# Designing an antibody against a Succinimonas STAS domain

The binder, an antibody Fv, covers a mostly helical surface of a STAS domain-containing protein from Succinimonas, where hydrophobic side chains lie among charged ones beside a short loop. No experiment stands behind the structures or binding outcomes here; all are computed.

Target sequence: MDITITENDTHTLMAVSGRIDAITSPDLDAKFNEYHENARKKAAKLPVVLDLSQAEYISSAGLRSVLKMAKTCNAEKNRLLICGIQPLVYEVFRISGFVSILTIVNTREDALAML

Starting binder: VH: EVQLVQSGAEVKKPGASVKVSCKASGYNITDYGLYWVRQAPGQGLEWIGEIQAEYGITNFNEKFKSRATLTVDTSTSTAYLELSSLRSEDTAVYYCARPSFDDYWGQGTLVTVSS VL: DIQMTQSPSSLSASVGDRVTITCKASQNINQVLAWFQQKPGKAPKGLIYSASRLASGVPSRFSGSGSGTDFTLTISSLQPEDFATYYCQQYYGGTVTFGQGTKVEIK

Predicted complex (target, then binder):
């Protein structure tokens, strides 16, 4: 699993590739927490775009990491937008009943248009 | 084996409320979303809403939002649909369903609303 | 709100016929579409999810295709047990809408 974070003047882009499972989700948690703490210290509250277009698999542990990110953003009144979810990964979000509590859009372009 | 078993048929007067139960077995009810769908006699399927039991989060068809309540008792693995201010057009078979790759439906509950 | 329109509303066919049912979404829903079969007095049964993926235990004569707004369910060789009503369902973005249904009857 690879995670890249790109900051600009309108948003923070987190791009994730590979598998988000019980082995890799702690790395996702750690990377987001590090970013989040640094953003808080700088008083920089930019929307976060989580791009899952290269994430080919998500487990229940991975899904819980995404939910934790969403909860953290919501608690600070910061937006989290999730985009590019592959069809089978989308089904994991759907069968778990969490689609309605996340802001999920089709493409990165669609996410950026909502900023 | 996954099973959804619903409560028995109900006869109600206009203005009353009805509470339909859906007992889940063979899986942990908190791991999945649960749909409620109804079908009036001779009519198509109509989605009422969904509940995610772990978080108690609901999402409704706007048509039902003011009259429908979805709950889950996790200790008994039982979901409930309560529909208030009943009208004759609420006469239908009410289904609970767990969306998944291996889709599961309750047997249905006939609710008849007549004076 | 996402509206789903099925065509035709009913059709008559013989055993062995190829049957095609279409479903049109009022907006782009990617592949976030399911197909259901329902026989009288029974709960619906899932056939297809993600527009084209067969649910477990569904015969290979059923297939789904499409993306965006236009979707198709095909039964390659109709069997006696396939006479039923078929529904499409969108589940995009946390709301759910069914098409009005297509009744497949014996000719």
């Amino acid at each position: 699993m690879d995670i890249t974070i790109t900051e600009n003047d309108t948003h923070t882009l987190m791009a994730v590739s590979g598998r988000i499972d019980a082995i890799t989700s702690p790395d996702l948690d750690a990377k987001f927490n590090e970013y989040h703490e640094n953003a808080r210290k700088k008083a920089a509250k930019l929307p976060v775009v989580l791009d899952l277009s290269q994430a080919e698999y998500i487990s229940s542990a991975g899904l819980r990491s995404v939910l934790k990110m969403a909860k953290t953003c919501n608690a600070e009144k910061n937006r989290l937008l999730i985009c590019g979810i592959q069809p089978l990964v989308y089904e994991v979000f759907r069968i778990s009943g969490f689609v309605s509590i996340l802001t999920i859009v089709n493409t990165r372009e669609d996410a950026l248009a909502m900023l | 084996e996954v099973q959804l078993v619903q409560s028995g048929a109900e006869v109600k007067k206009p203005g009353a409320s009805v509470k339909v139960s859906c007992k889940a077995s063979g899986y942990n009810i908190t791991d999945y979303g649960l749909y409620w769908v109804r079908q009036a006699p001779g009519q198509g399927l109509e989605w009422i809403g969904e509940i995610q039991a772990e978080y108690g989060i609901t999402n409704f068809n706007e048509k039902f939002k003011s009259r429908a309540t979805l709950t889950v008792d996790t200790s008994t693995s039982t979901a409930y649909l309560e529909l208030s201010s009943l009208r004759s057009e609420d006469t239908a078979v009410y289904y609970c369903a767990r969306p998944s790759f291996d889709d599961y439906w309750g047997q249905g509950t006939l609710v008849t609303v007549s004076s | 709100d996402i509206q789903m329109t099925q065509s035709p509303s009913s059709l008559s066919a013989s055993v062995g016929d190829r049957v095609t049912i279409t479903c049109k979404a009022s907006q782009n829903i990617n592949q976030v579409l399911a197909w259901f079969q329902q026989k009288p007095g029974k709960a619906p049964k899932g056939l297809i999810y993600s527009a084209s993926r067969l649910a477990s235990g569904v015969p290979s004569r059923f297939s789904g295709s499409g993306s965006g707004t236009d979707f198709t369910l095909t039964i390659s060789s109709l069997q006696p047990e396939d006479f039923a009503t078929y529904y499409c369902q969108q589940y995009y973005g946390g709301t759910v809408t069914f098409g009005q249904g297509t009744k497949v009857e014996i000719k």

Numbering runs sequentially along each chain. Initially, the heavy chain meets target R64, L67, E91 and much of I95 through I101, while the light chain meets L88, Y90, E91, R94 and N106. Each step modifies the parent, the best design so far.

## Step 1

What is heavy-chain Q52→T + light-chain Y91→D likely to do to binding? Likely diminish it greatly.

In the parent, Q52 in CDR-H2 hydrogen-bonds to the target's S96 backbone and rests against G97 and F98. Y91 in CDR-L3 lies against target Y90, E91 and R94 and hydrogen-bonds to E91. Threonine has less reach, and aspartate trades a ring for a negative charge near E91. Either could be responsible, and the variant has no reliable pose to inspect.

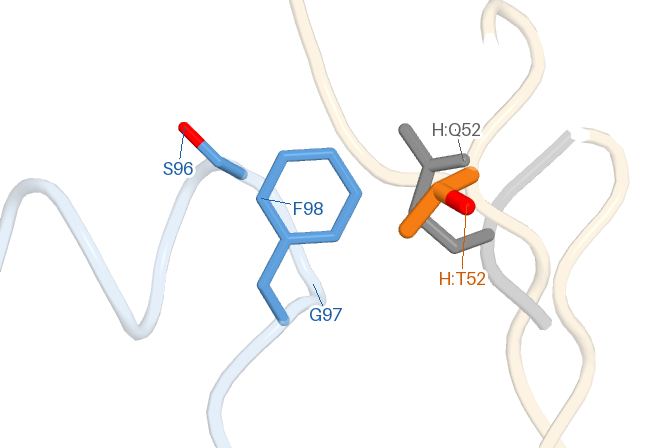
Heavy-chain Q52→T beside target S96, G97 and F98, with the old side chain gray, the new one orange and the target's residues blue. These views use one predicted model apiece and draw its polar contacts as dashes; the text goes by what most predictions agree on, which may be fewer bonds.

## Step 2

What does heavy-chain Q52→Y + Y55→F do to the predicted interaction? It loosens it sharply.

Q52 gives way to a bulky ring, while Y55, which covers target L67 and F98 from CDR-H2, loses its hydroxyl. Crowding near target G97 is plausible, but the model cannot place this variant confidently, and the two effects are inseparable.

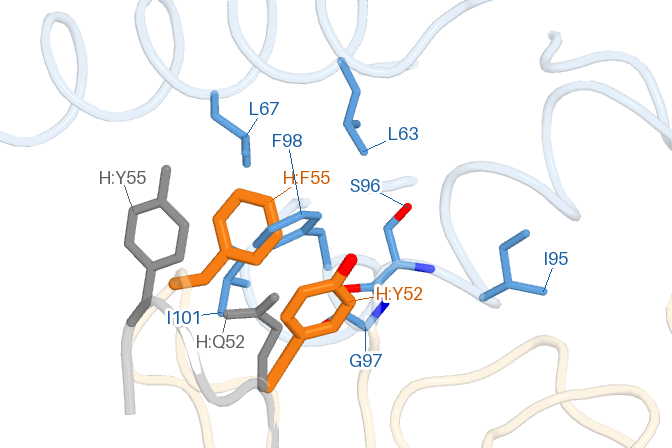
Heavy-chain Q52→Y + Y55→F laid onto the parent's pose, near target L67, S96, G97 and F98.

## Step 3

Relative to the parent, is heavy-chain P99→E + light-chain Q31→L predicted to bind more tightly or more loosely? Far more loosely.

P99 in CDR-H3 only grazes target R94 and I95, and Q31 in CDR-L1 only grazes P87. Such faint contacts do not explain the loss of a dependable pose. Proline may support the loop's shape, though either replacement could be at fault.

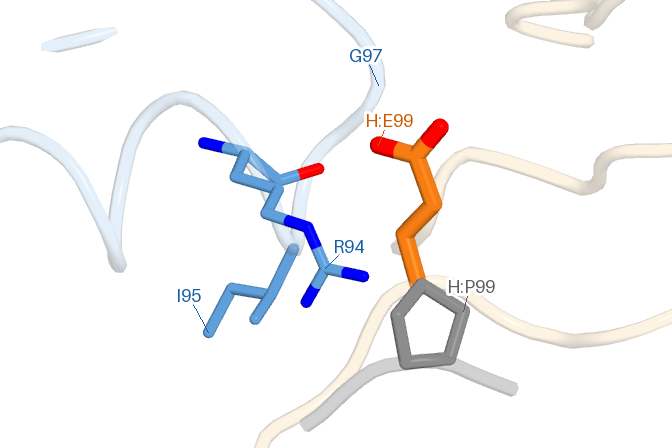
Heavy-chain P99→E with target R94, I95 and G97.

## Step 4

How is heavy-chain Q52→N + light-chain G94→S likely to affect binding? It likely diminishes it severely.

Asparagine keeps the amide but is one carbon shorter, so it may fall short of the target's S96 backbone. Serine adds a side chain where CDR-L3 brushes target V99 and S100. No convincing complex emerges to distinguish their effects.

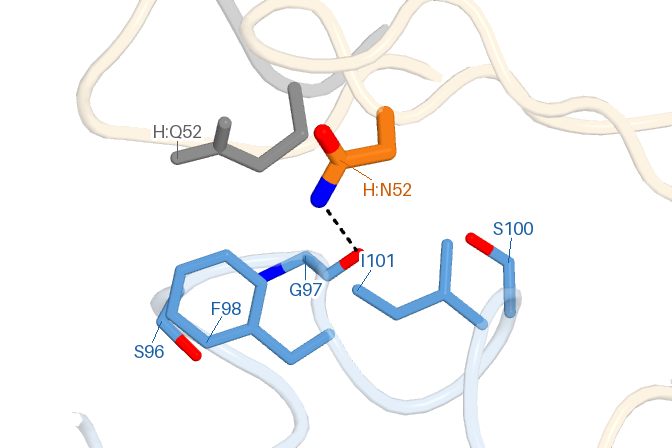
Heavy-chain Q52→N with target S96, G97 and F98.

## Step 5

What happens to the modelled interaction with heavy-chain G33→A? It tightens.

This CDR-H1 position makes a backbone-to-backbone hydrogen bond with target I95 both before and after, so the contacts do not explain the gain. Alanine is less flexible than glycine and may steady the loop for that bond. This variant becomes the parent.

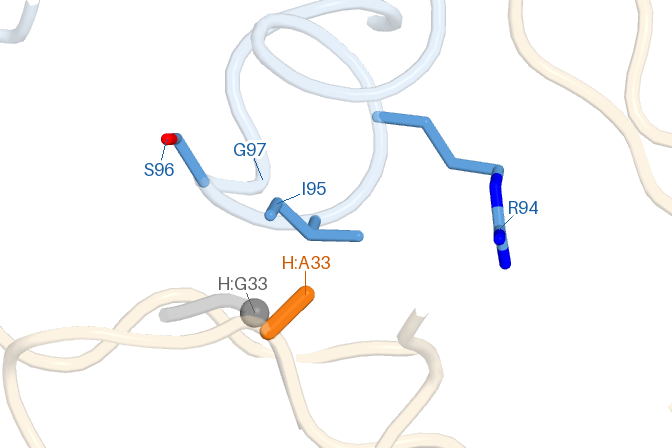
Heavy-chain G33→A beside target R94, I95, S96 and G97.

## Step 6

Is the heavy-chain E50→L variant expected to be a tighter or a looser binder than the parent? Looser.

E50 in CDR-H2 lightly touches target G97 and S100, whereas leucine makes no lasting contact. Nearby, heavy-chain Q52 loses its hydrogen bond to target S96 and its packing against G97 and F98. The glutamate may help position that neighbour. The parent stays.

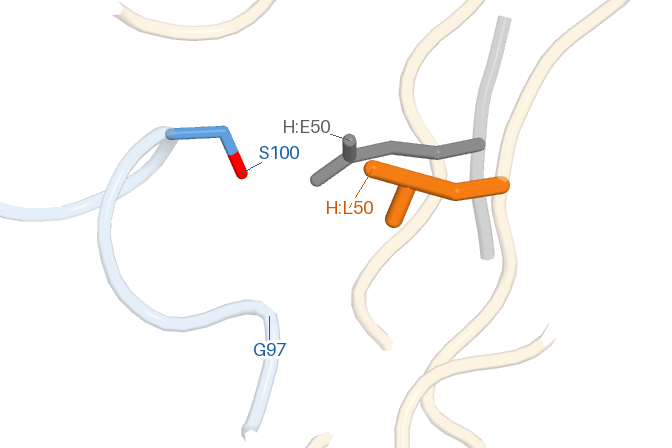
Heavy-chain E50→L near target G97 and S100.

## Step 7

What is heavy-chain E50→T + light-chain R53→L likely to do to binding? Likely diminish it.

Threonine hydrogen-bonds to target S100 and meets I101, but in CDR-L2, leucine gives up arginine's packing against target L88 and merely skims E91. The pose shifts: heavy-chain A33 moves its backbone bond from target I95 to S96, and heavy-chain Q52 loses its hold on S96 and G97. The new contacts apparently fail to compensate, though neither replacement can be singled out.

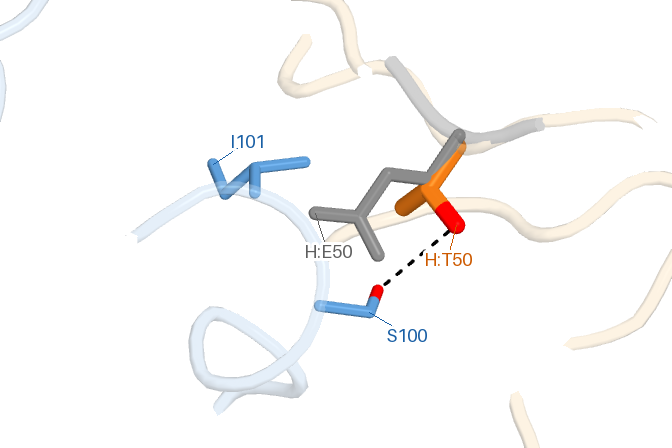
Heavy-chain E50→T with target S100 and I101, the old binder laid onto the new pose.

## Step 8

What does heavy-chain N59→R do to the computed interaction? It loosens it.

Both side chains rest against target S100 from CDR-H2. Elsewhere, heavy-chain S100 gains a backbone hydrogen bond to target R94, and light-chain N30 packs against target N106. These gains leave the decline unexplained, although the long, charged arginine finds no salt bridge.

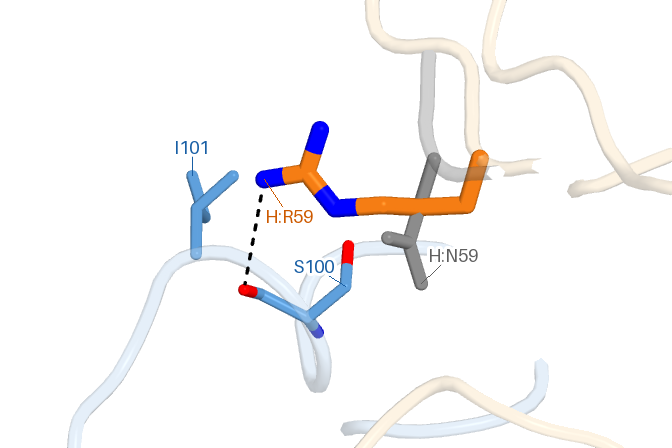
Heavy-chain N59→R near target S100 and I101.

## Step 9

Relative to the parent, is light-chain N30→R a tighter or a looser binder? Neither; predicted affinity is about the same.

In this parent, N30 in CDR-L1 hardly reaches target N106. Arginine packs against it and hydrogen-bonds to both N106 and the target's I85 backbone. However, light-chain S50 loses its hydrogen bond to target E91, which may offset the gain. The replacement is not kept.

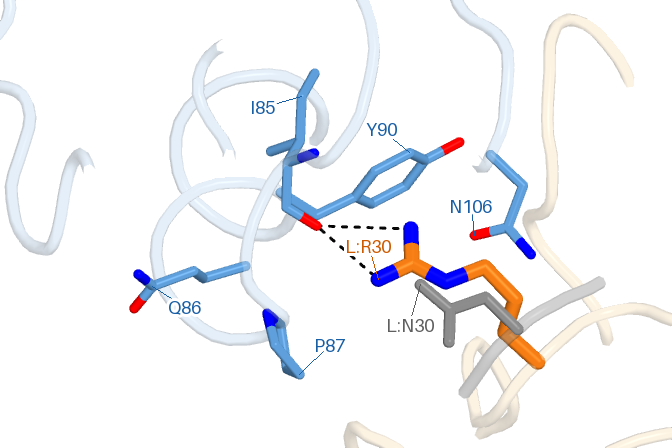
Light-chain N30→R with target I85, P87, Y90 and N106.

## Step 10

What is the likely effect of heavy-chain P99→D on binding? A steep decline.

Proline's slight contact with target R94 and I95 gives way to no trustworthy pose, this time from a single replacement. Both acidic residues tried here appear in much poorer designs, despite the nearby positive R94. CDR-H3 may need proline's rigidity, or the position may not tolerate a charge.

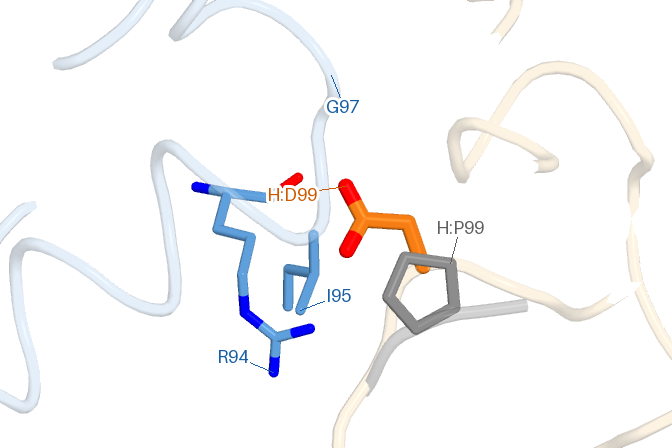
Heavy-chain P99→D laid onto the parent's pose, near target R94, I95 and G97.

## Step 11

How does heavy-chain Y55→N + S100→T change the predicted interaction? It loosens it greatly.

Y55 now hydrogen-bonds to target R64 and covers F98, a span that asparagine probably cannot match. Threonine adds a branch in CDR-H3, where serine just brushes target R94 and I95. With the pose uncertain, either may contribute.

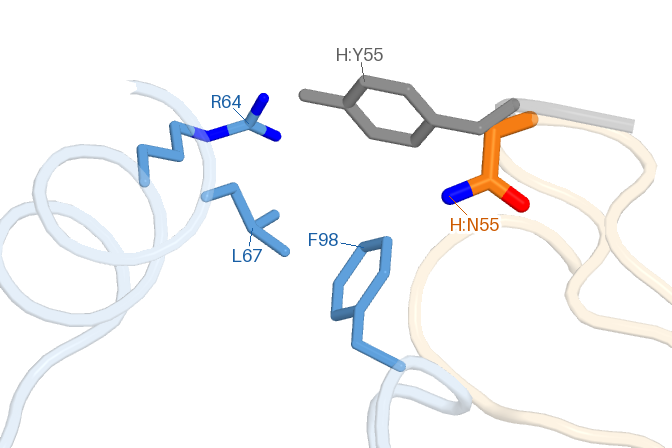
Heavy-chain Y55→N laid onto the parent's pose, with target R64, L67 and F98.

## Step 12

Is heavy-chain A33→Y predicted to bind more tightly or more loosely than the parent? Much more loosely.

A33 holds target I95 through its backbone, which requires a close approach. With tyrosine, no reliable pose is found. Together with step 5, this suggests room for a methyl group but not a large ring.

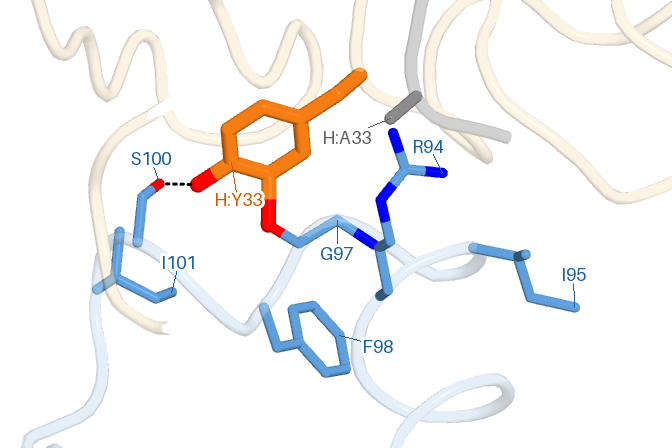
Heavy-chain A33→Y near target R94, I95, G97 and F98.

## Step 13

What is light-chain G93→Y likely to do to binding? Likely enhance it.

Glycine in CDR-L3 offers only a backbone hydrogen bond to target Y90. Tyrosine keeps it, spreads across Y90, I104, V105 and N106, and hydrogen-bonds to N106. This broader coverage seems to outweigh three losses: the bond from heavy-chain Q52 to target S96, the packing of heavy-chain F101 against I95, and the bond from light-chain S50 to E91. This variant becomes the parent.

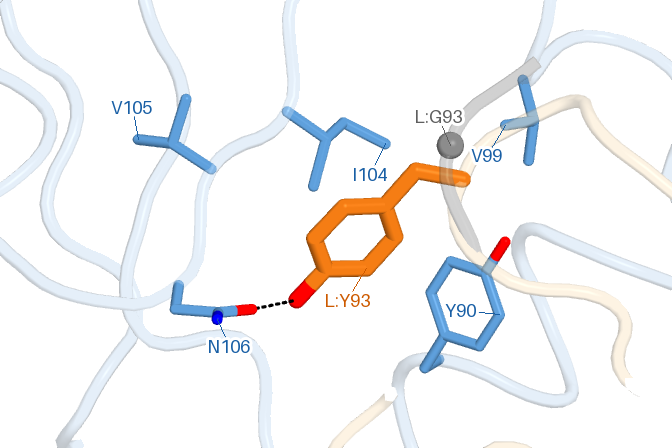
Light-chain G93→Y with target Y90, I104, V105 and N106.

## Step 14

What does heavy-chain Q52→L do to the modelled interaction? It loosens it drastically.

Q52 still lies against target G97 and F98, so a hydrophobic replacement might seem suitable, yet the complex can no longer be placed with confidence. This is the only change at position 52 tested alone. Along with the threonine, tyrosine and asparagine variants, it suggests that the site suits glutamine's particular combination of slim reach and polar tip.

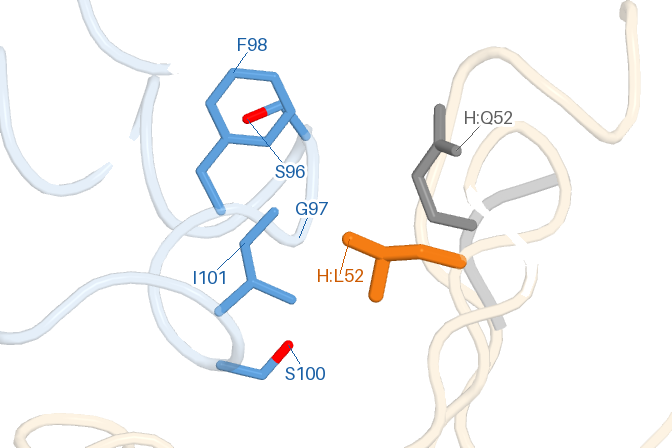
Heavy-chain Q52→L beside target S96, G97 and F98.

## Step 15

Relative to the parent, is light-chain V32→H + R53→Y a tighter or a looser binder? Tighter, by prediction.

The partners stay the same: position 32 in CDR-L1 meets target Y90, and position 53 meets L88. Histidine may fit better against the aromatic Y90, and tyrosine may offer L88 a broader nonpolar face than arginine does. Neither is tested alone, so they share the credit, and both are kept.

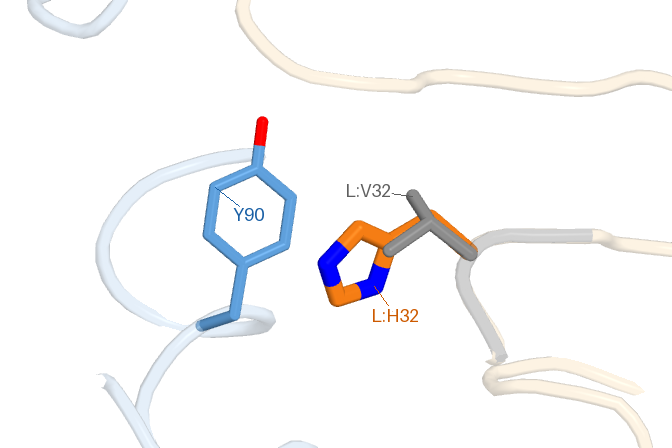
Light-chain V32→H beside target Y90.

## What this target wants

The best design combines heavy-chain G33→A with light-chain V32→H + R53→Y + G93→Y. It has a confidently modelled interface and is predicted to bind far better than the start.

Final binder: VH: EVQLVQSGAEVKKPGASVKVSCKASGYNITDYALYWVRQAPGQGLEWIGEIQAEYGITNFNEKFKSRATLTVDTSTSTAYLELSSLRSEDTAVYYCARPSFDDYWGQGTLVTVSS VL: DIQMTQSPSSLSASVGDRVTITCKASQNINQHLAWFQQKPGKAPKGLIYSASYLASGVPSRFSGSGSGTDFTLTISSLQPEDFATYYCQQYYYGTVTFGQGTKVEIK

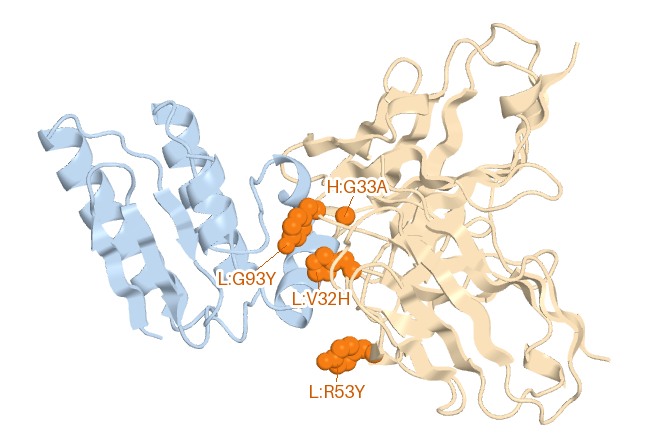
The final complex, with the target pale blue, the binder pale orange and the side chains that differ from the start as orange spheres.

On the heavy chain, the predictions favor a close fit along target I95 through F98, with small alanine at 33 and glutamine at 52. They also favor retaining E50, N59 and P99, despite their modest contacts. Heavy-chain E54 forms a salt bridge with target R64, while Y55 and I57 cover the hydrophobic patch of L67, F98 and I101, although none of these three is varied alone.

On the light chain, the predictions favor rings. Y91 lies against target Y90, E91 and R94, Y93 extends onto the I104–N106 loop, and H32 and Y53, supported only as a pair, meet Y90 and L88.

They disfavor a large ring at heavy-chain 33, leucine at 50 or 52, arginine at 59 and an acid at 99. Extra contacts alone do not ensure tighter predicted binding, so each replacement should be judged by its effect across the whole interface.